# Designing a minibinder for a response regulatory domain

How can a small protein cover a surface that mixes oily side chains, charged groups and exposed backbone? Each calls for a different partner, and burying a polar group without one costs energy. Here that surface belongs to a response regulatory domain-containing protein from Gammaproteobacteria.

Target sequence: MTAYREVPWRLVFVSAVERKKFNVLIADDNQSDVFIITRGLAQFDAQCNVFDVQDGESLLTALGIDPVSGRPIAPQPIIPRPDLILIDLFMPKLYGLQALKMIKRDRRYQRTPCLLMSHSLSEHDRRQAGVIGACGILHKTDNPSNFRAAIRDLETVLSGGAKPRQTEPGDSRILR

Starting binder: NYEEVIKEGADEETVELIRKKLKEKGKEEFTLKEFIELLKEIIEELRKRGEKQKKISDNIVEE

The two are predicted to dock like this:
């Protein structure tokens, strides 16, 4: 009996929808980021599955890429080919831009949309992301309250298309 | 389950739709809210395409 091997990824969400689903791979070692994004996706009547890896070497290994050489490990990827990859810029073991470069040199993923995720964005990193072939940059919030508020706004939109709540002018210090 | 997920791979139509929607926004940087709204648009488009394909199939079957 061949012992199963420990895989470098987690399956975080599986849609209950029976029709074609698109696969999202999230490379981020911060469980809060993964949870917030996955919860946002799950609030749709969503046709997606979510996979998570927690470092740059695991990201490349899951895609069937040797993290040292950048060459294919096998003719077939270890996970189903993702339709969308979200890559945290700062991950253990391998920097997100370096991982992205290796992914984009692999013919299997040349067209795969990849976004970098970052709390802040240096001009160098923005320029390099564009040169390497990122489809965009996703800004992570620095404040968990803002992140949760964004998810709550999304939940409101998904549940009924409700109009935004009007807020009253709240500063009682106005002396005019 | 795990085995059902492994059998599904990237759909080239889906990949190109995601790329198209990202280009249509005309920017390269997104907040989480903007990104989730974009995914909502993509999911709705995929749903509409599935409904059209089902309608064509139904017409063929209803001879």
């Amino acid at each position: 009996m061949t012992a199963y091997r420990e895989v470098p990824w987690r399956l975080v969400f599986v849609s209950a929808v029976e029709r074609k689903k698109f696969n999202v791979l999230i490379a981020d070692d911060n469980q809060s980021d993964v949870f917030i994004i996955t919860r946002g996706l799950a609030q749709f009547d969503a046709q997606c599955n979510v996979f998570d890896v927690q470092d740059g070497e695991s990201l490349l290994t899951a895609l069937g890429i040797d993290p040292v050489s950048g060459r294919p490990i096998a003719p077939q990827p270890i996970i189903p080919r993702p339709d969308l990859i979200l890559i945290d810029l700062f991950m253990p073991k391998l920097y997100g831009l370096q991982a992205l470069k290796m992914i984009k040199r692999d013919r299997r993923y040349q067209r795969t949309p990849c976004l970098l995720m970052s709390h802040s964005l240096s001009e160098h990193d923005r320029r390099q992301a564009g040169v390497i072939g990122a489809c965009g940059i996703l800004h992570k919030t620095d404040n968990p309250s803002n992140f949760r508020a964004a998810i709550r706004d999304l939940e409101t939109v998904l549940s009924g298309g409700a109009k935004p709540r009007q807020t009253e002018p709240g500063d009682s210090r106005i002396l005019r | 389950n795990y085995e059902e997920v492994i059998k599904e791979g990237a759909d080239e139509e889906t990949v190109e739709l995601i790329r198209k929607k990202l280009k249509e926004k005309g920017k390269e940087e997104f907040t989480l809210k903007e990104f989730i709204e974009l995914l909502k648009e993509i999911i709705e488009e995929l749903r509409k395409r599935g409904e059209k394909q089902k309608k064509i199939s139904d017409n063929i079957v209803e001879e």

Every structure, and every gain, loss or lack of change, is computed rather than measured. Each candidate is made from, and compared with, the best design so far. Substitutions always refer to the binder.

## Candidate 1

Problem: What does A10Y+I18V+I43K do?

Solution: Predicted binding is greatly reduced. Y10 loses alanine's backbone hydrogen bond to target R81. V18 keeps target P113 but trades D83 and L84 for F22, while K43 leaves target F22 to lie against F44 and D45. Any of these could contribute, and the starting design stays.

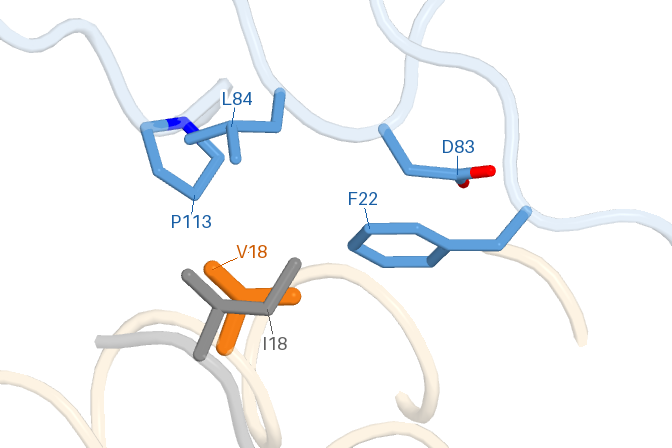
I18V beside target F22, D83, L84 and P113, with the old side chain gray, the new one orange and target residues blue. These views use one predicted model apiece and draw its polar contacts as dashes; the text follows the consensus of the predictions, so the two can differ.

## Candidate 2

Problem: How does R19S fare?

Solution: Computed binding goes down. Although close to the target's positive K104 and R111, arginine hydrogen-bonds to the R111 backbone and rests on R111 and P113. Serine hardly reaches either, suggesting that these contacts outweigh the repulsion.

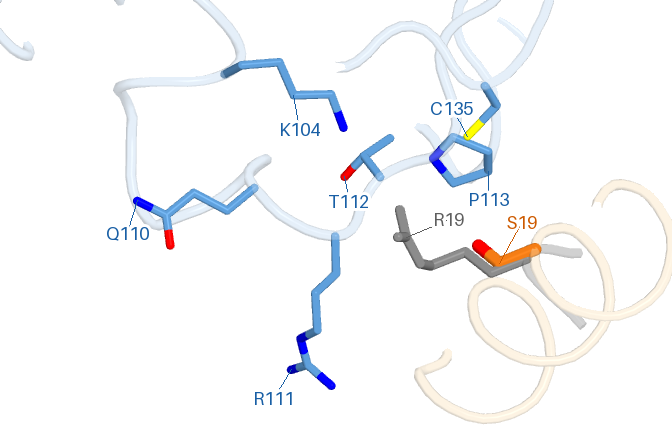
R19S beside target K104, R111 and P113.

## Candidate 3

Problem: What follows from E28F+T31S?

Solution: The pair is predicted to be advantageous and is carried forward. F28, in a binder loop, keeps the backbone hydrogen bond to target I137 and adds packing against A129 and the stretch from A134 to I137. Position 31 only grazes target L138 and H139, before and after. Covering a largely nonpolar patch is the likelier benefit, though neither substitution is tested alone.

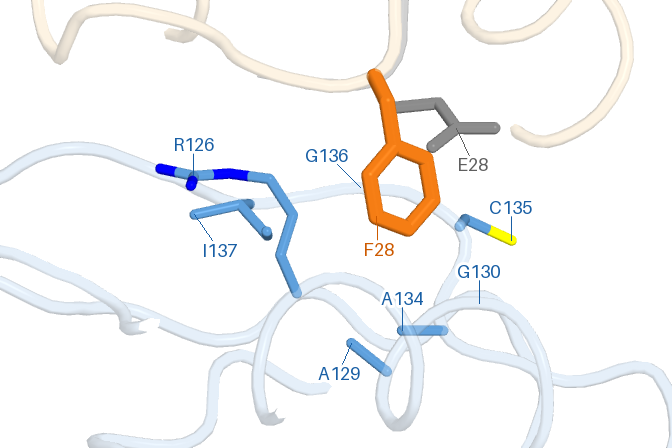
E28F beside target A129, A134, C135, G136 and I137.

## Candidate 4

Problem: What is the effect of E3H+K33Y+I43L?

Solution: Predicted binding is essentially unchanged, so the set is not kept. Position 3 has no lasting target contact either way. In the second helix, Y33 gains packing on target D153 and L154, while L43 keeps F22 but loses F44.

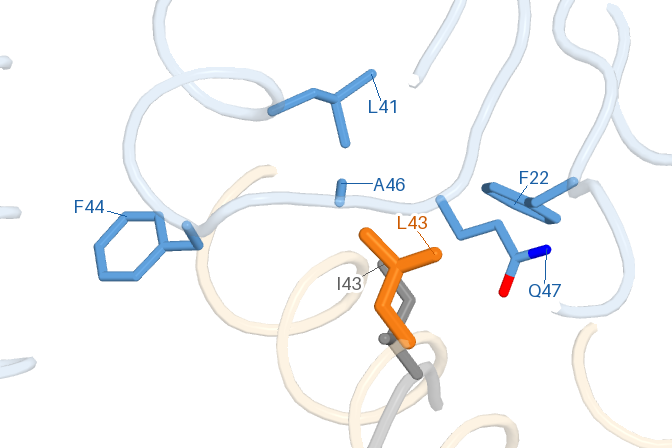
I43L beside target F22 and F44.

## Candidate 5

Problem: How does the first helix take I6H+T14W?

Solution: This candidate is predicted to bind worse. H6 loses a faint contact with target R81. W14 adds target K21 to threonine's partners, F22 and D83, but the binder shifts, bringing its D11 near the like-charged target D83. Tryptophan may be too bulky here, though its effect is not isolated.

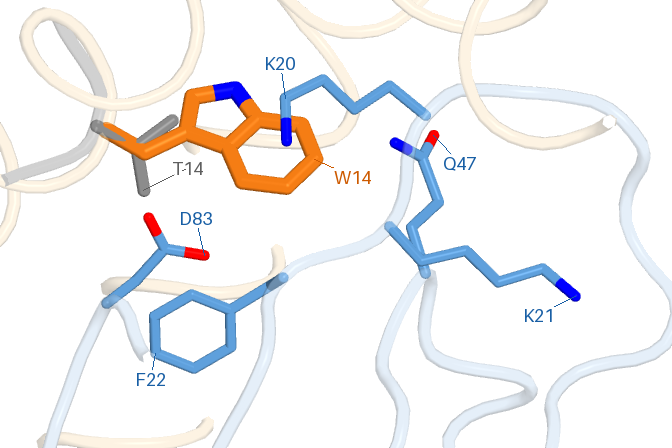
T14W beside target K21, F22 and D83.

## Candidate 6

Problem: What happens with I36K?

Solution: It is predicted to be tolerated, but is not adopted. Isoleucine lies against target F44 and L154, whereas lysine only brushes target I36 and F44. That packing appears dispensable.

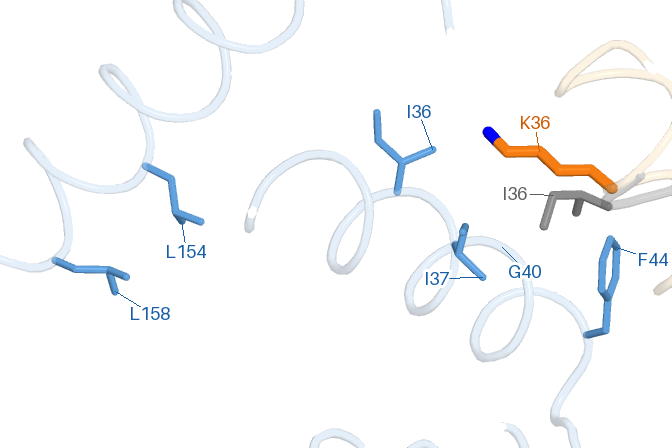
Binder I36K beside target I36, F44 and L154.

## Candidate 7

Problem: What does I43V change?

Solution: Computed binding holds steady, and isoleucine stays. Valine keeps target F22 and exchanges F44 for A46. Like leucine earlier, it preserves a nonpolar contact with F22, which may be enough.

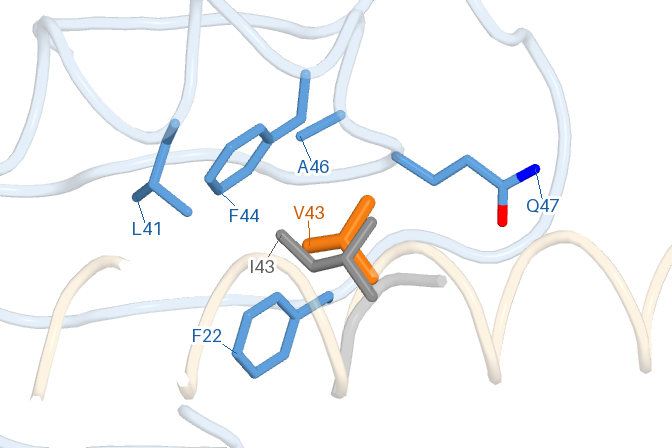
I43V beside target F22, F44 and A46.

## Candidate 8

Problem: How does Y2K compare?

Solution: Predicted binding is about the same, and tyrosine stays. It only skims target P77, so little is lost when lysine makes no lasting contact. Binder R47 also comes near the like-charged target R19, without evident cost.

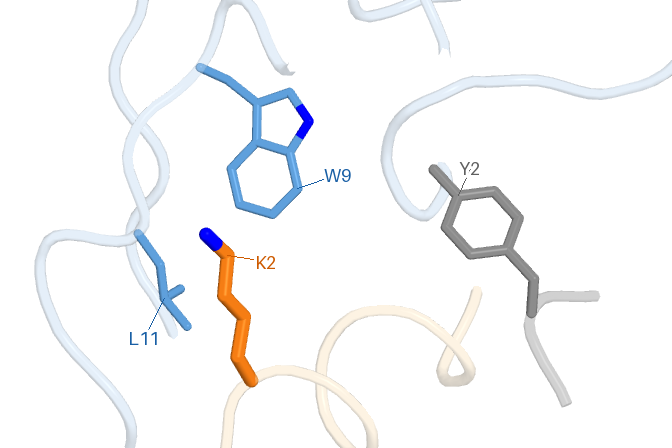
Y2K with target W9 and L11, the old binder overlaid on the new pose.

## Candidate 9

Problem: What comes of I6G+G9Y?

Solution: The pair is predicted to be tolerated and is not kept. G6 loses a light touch on target R81. Y9 grazes target R81 and R107, where glycine grazed K21, N23, R81 and D83. Such marginal contacts seem to matter little.

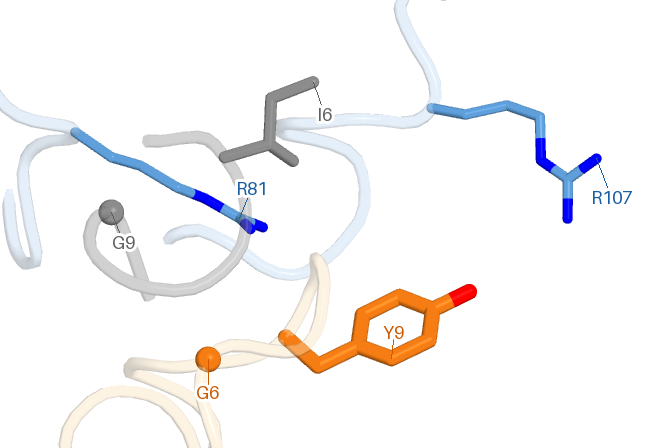
I6G+G9Y with target R81 and R107, the old binder overlaid on the new pose.

## Candidate 10

Problem: What does D11H do?

Solution: Predicted binding is improved, making this the best design so far. Aspartate lies against target K20 and hydrogen-bonds to D83 through its backbone. Histidine packs against target R81 and D83, also hydrogen-bonding to D83. The binder shifts, and its A10 moves from R81 to K20. Replacing a negative charge near D83 with a polar ring plausibly explains the gain.

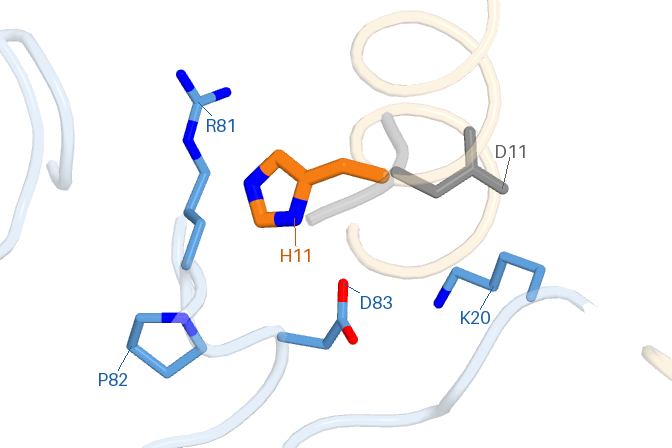
D11H beside target K20, R81 and D83.

## Candidate 11

Problem: How does T14G+F28Q fare?

Solution: Computed binding goes down sharply. G14 loses threonine's hydrogen bond to target K20 and its packing on F22, and scarcely meets D83. Q28 keeps the backbone bond to target I137 but loses the ring's packing. The pose shifts too, and the losses cannot be separated.

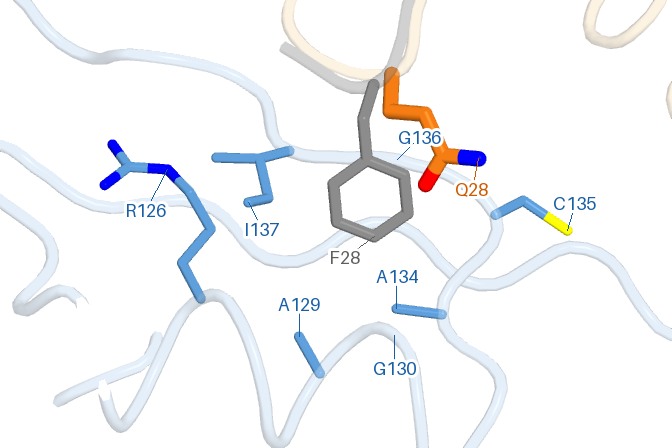
F28Q beside target A129, A134, C135 and I137.

## Candidate 12

Problem: What does R19S do with H11 and F28 in place?

Solution: It is again predicted to be damaging. Serine gives up both the packing on target R111 and the hydrogen bond to its backbone. A new contact between binder L22 and target C135 apparently cannot compensate.

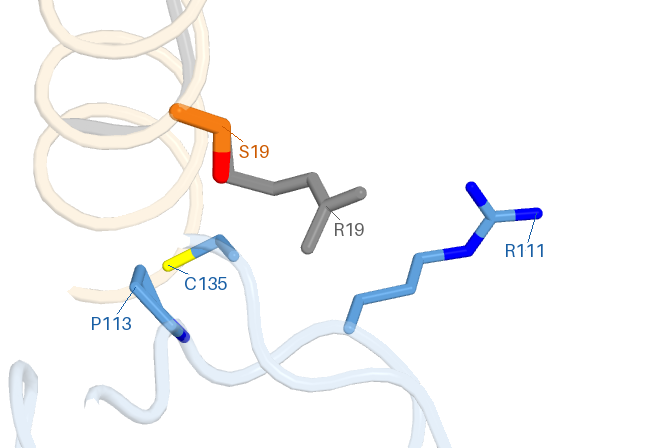
R19S beside target R111, P113 and C135.

## Candidate 13

Problem: What is the result of A10L+I60E?

Solution: Predicted binding is unchanged, so neither is retained. L10 rests on target K20 just as alanine does, and position 60 makes no lasting target contact in either form.

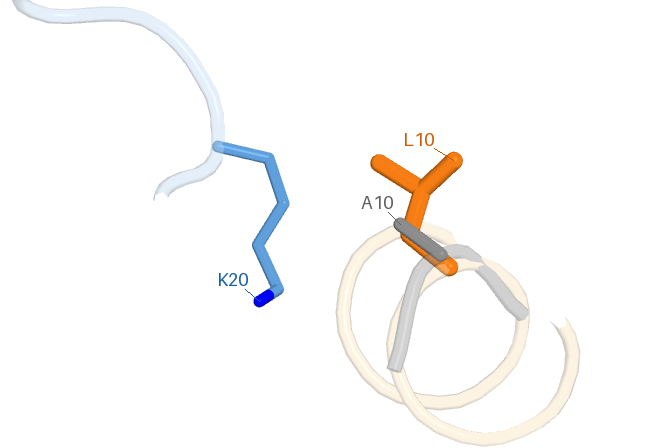
A10L beside target K20.

## Candidate 14

Problem: How does the second helix take F35Y?

Solution: The candidate is predicted to bind worse. Phenylalanine sits among target L84, L86, L115 and L138. Tyrosine keeps all but L84, which binder L39 also loses. Its hydroxyl probably suits this oily cluster poorly.

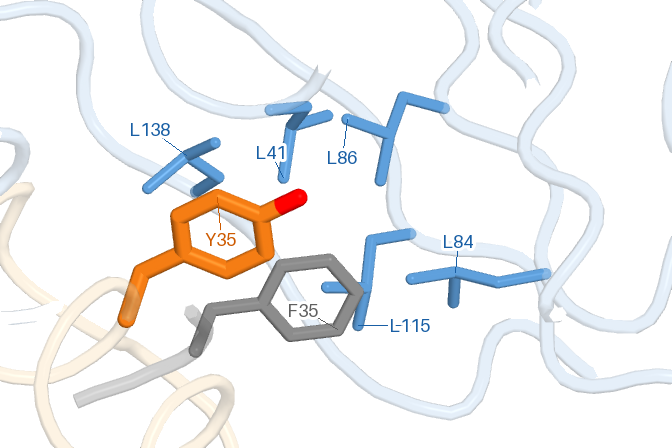
F35Y beside target L84, L86, L115 and L138.

## Candidate 15

Problem: What follows from G9Y+K33E+S57A?

Solution: Computed binding goes up, and the whole set is carried forward. Position 9 has no lasting target contact before or after. E33 drops lysine's contact with target D153, while A57 gains packing on target V14. The pose shifts, and binder F30 settles against target L138. The added nonpolar packing may help, but no single substitution can be credited.

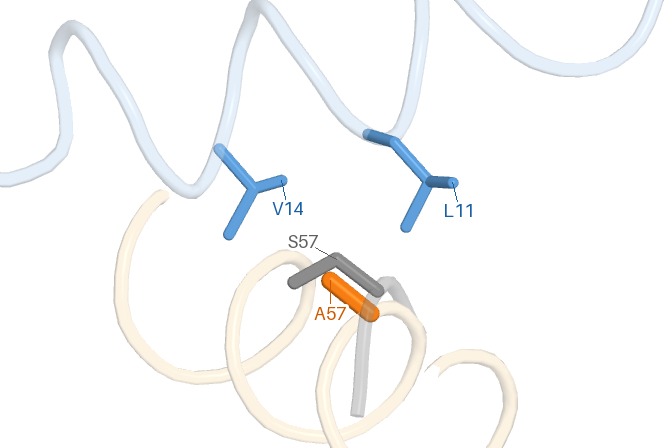
S57A with target L11 and V14, the old binder overlaid on the new pose.

## Candidate 16

Problem: What does I43K do alone?

Solution: Predicted binding is reduced. Lysine keeps target F22 and F44, loses Q47 and forms a salt bridge with D45, while binder F30 loses target L138. Since valine and leucine were tolerated, the likely cost is a charge beside aromatic rings, which the salt bridge does not repay.

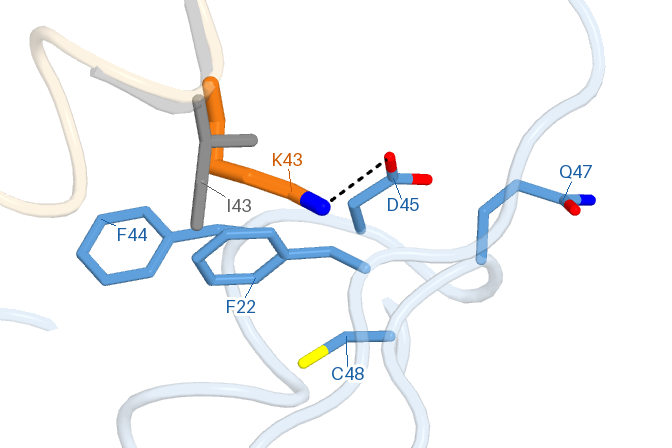
I43K beside target F22, F44, D45 and Q47.

## Candidate 17

Problem: How does R19S+I42V+I60E compare?

Solution: The combination is predicted to be damaging. S19 again loses the hydrogen bond to the target R111 backbone, V42 loses a faint contact with target F22, and E60 gains a salt bridge with target R10. Binder H11 and I18 also stop packing on target D83. R19S is the main suspect, given its earlier results alone.

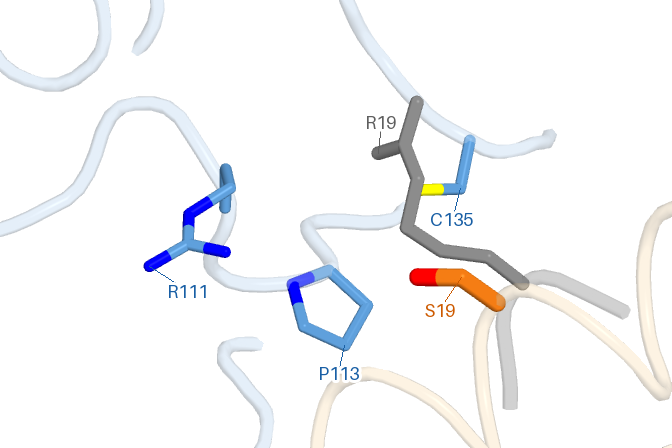
R19S beside target R111, P113 and C135.

## The resulting design

Candidate 15 is the overall best, carrying G9Y+D11H+E28F+T31S+K33E+S57A. It is predicted to bind far better than the starting design, with a confidently modelled interface.

Final binder: NYEEVIKEYAHEETVELIRKKLKEKGKFEFSLEEFIELLKEIIEELRKRGEKQKKIADNIVEE

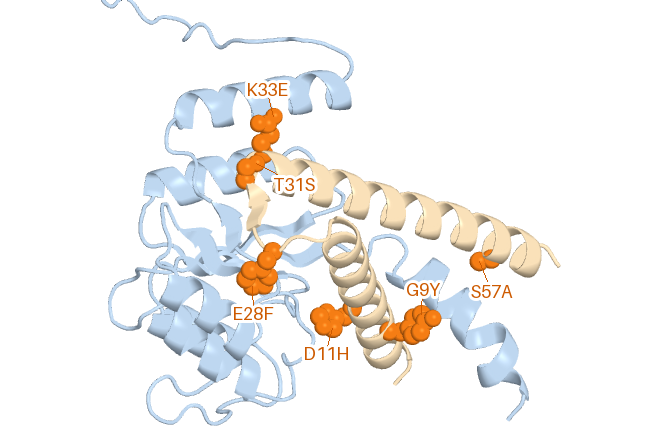
The final complex, with the target pale blue, the binder pale orange and side chains that differ from the start as orange spheres.

## What this target wants

The predictions favor a nonpolar core with well-placed polar partners around it. In the binder's second helix, that means phenylalanine at 35 for the target's leucine cluster and an aliphatic side chain at 43 against target F22. They also appear to favor an aromatic ring at 28 over target A129 and A134 to I137, although this position was only changed alongside others.

In the first helix, they favor histidine at 11 beside target R81 and D83, and arginine at 19 to reach the target R111 backbone. The modelled interface also includes backbone pairing of binder F28 and F30 with target I137 and H139, and salt bridges from binder E8, E16 and E29 to target R81, R111 and R126, respectively, none tested directly.

Binder positions 2 and 36 appear more forgiving. The predictions argue against serine at 19, tyrosine at 35 and lysine at 43 and, less firmly, against tryptophan or glycine at 14 and glutamine at 28.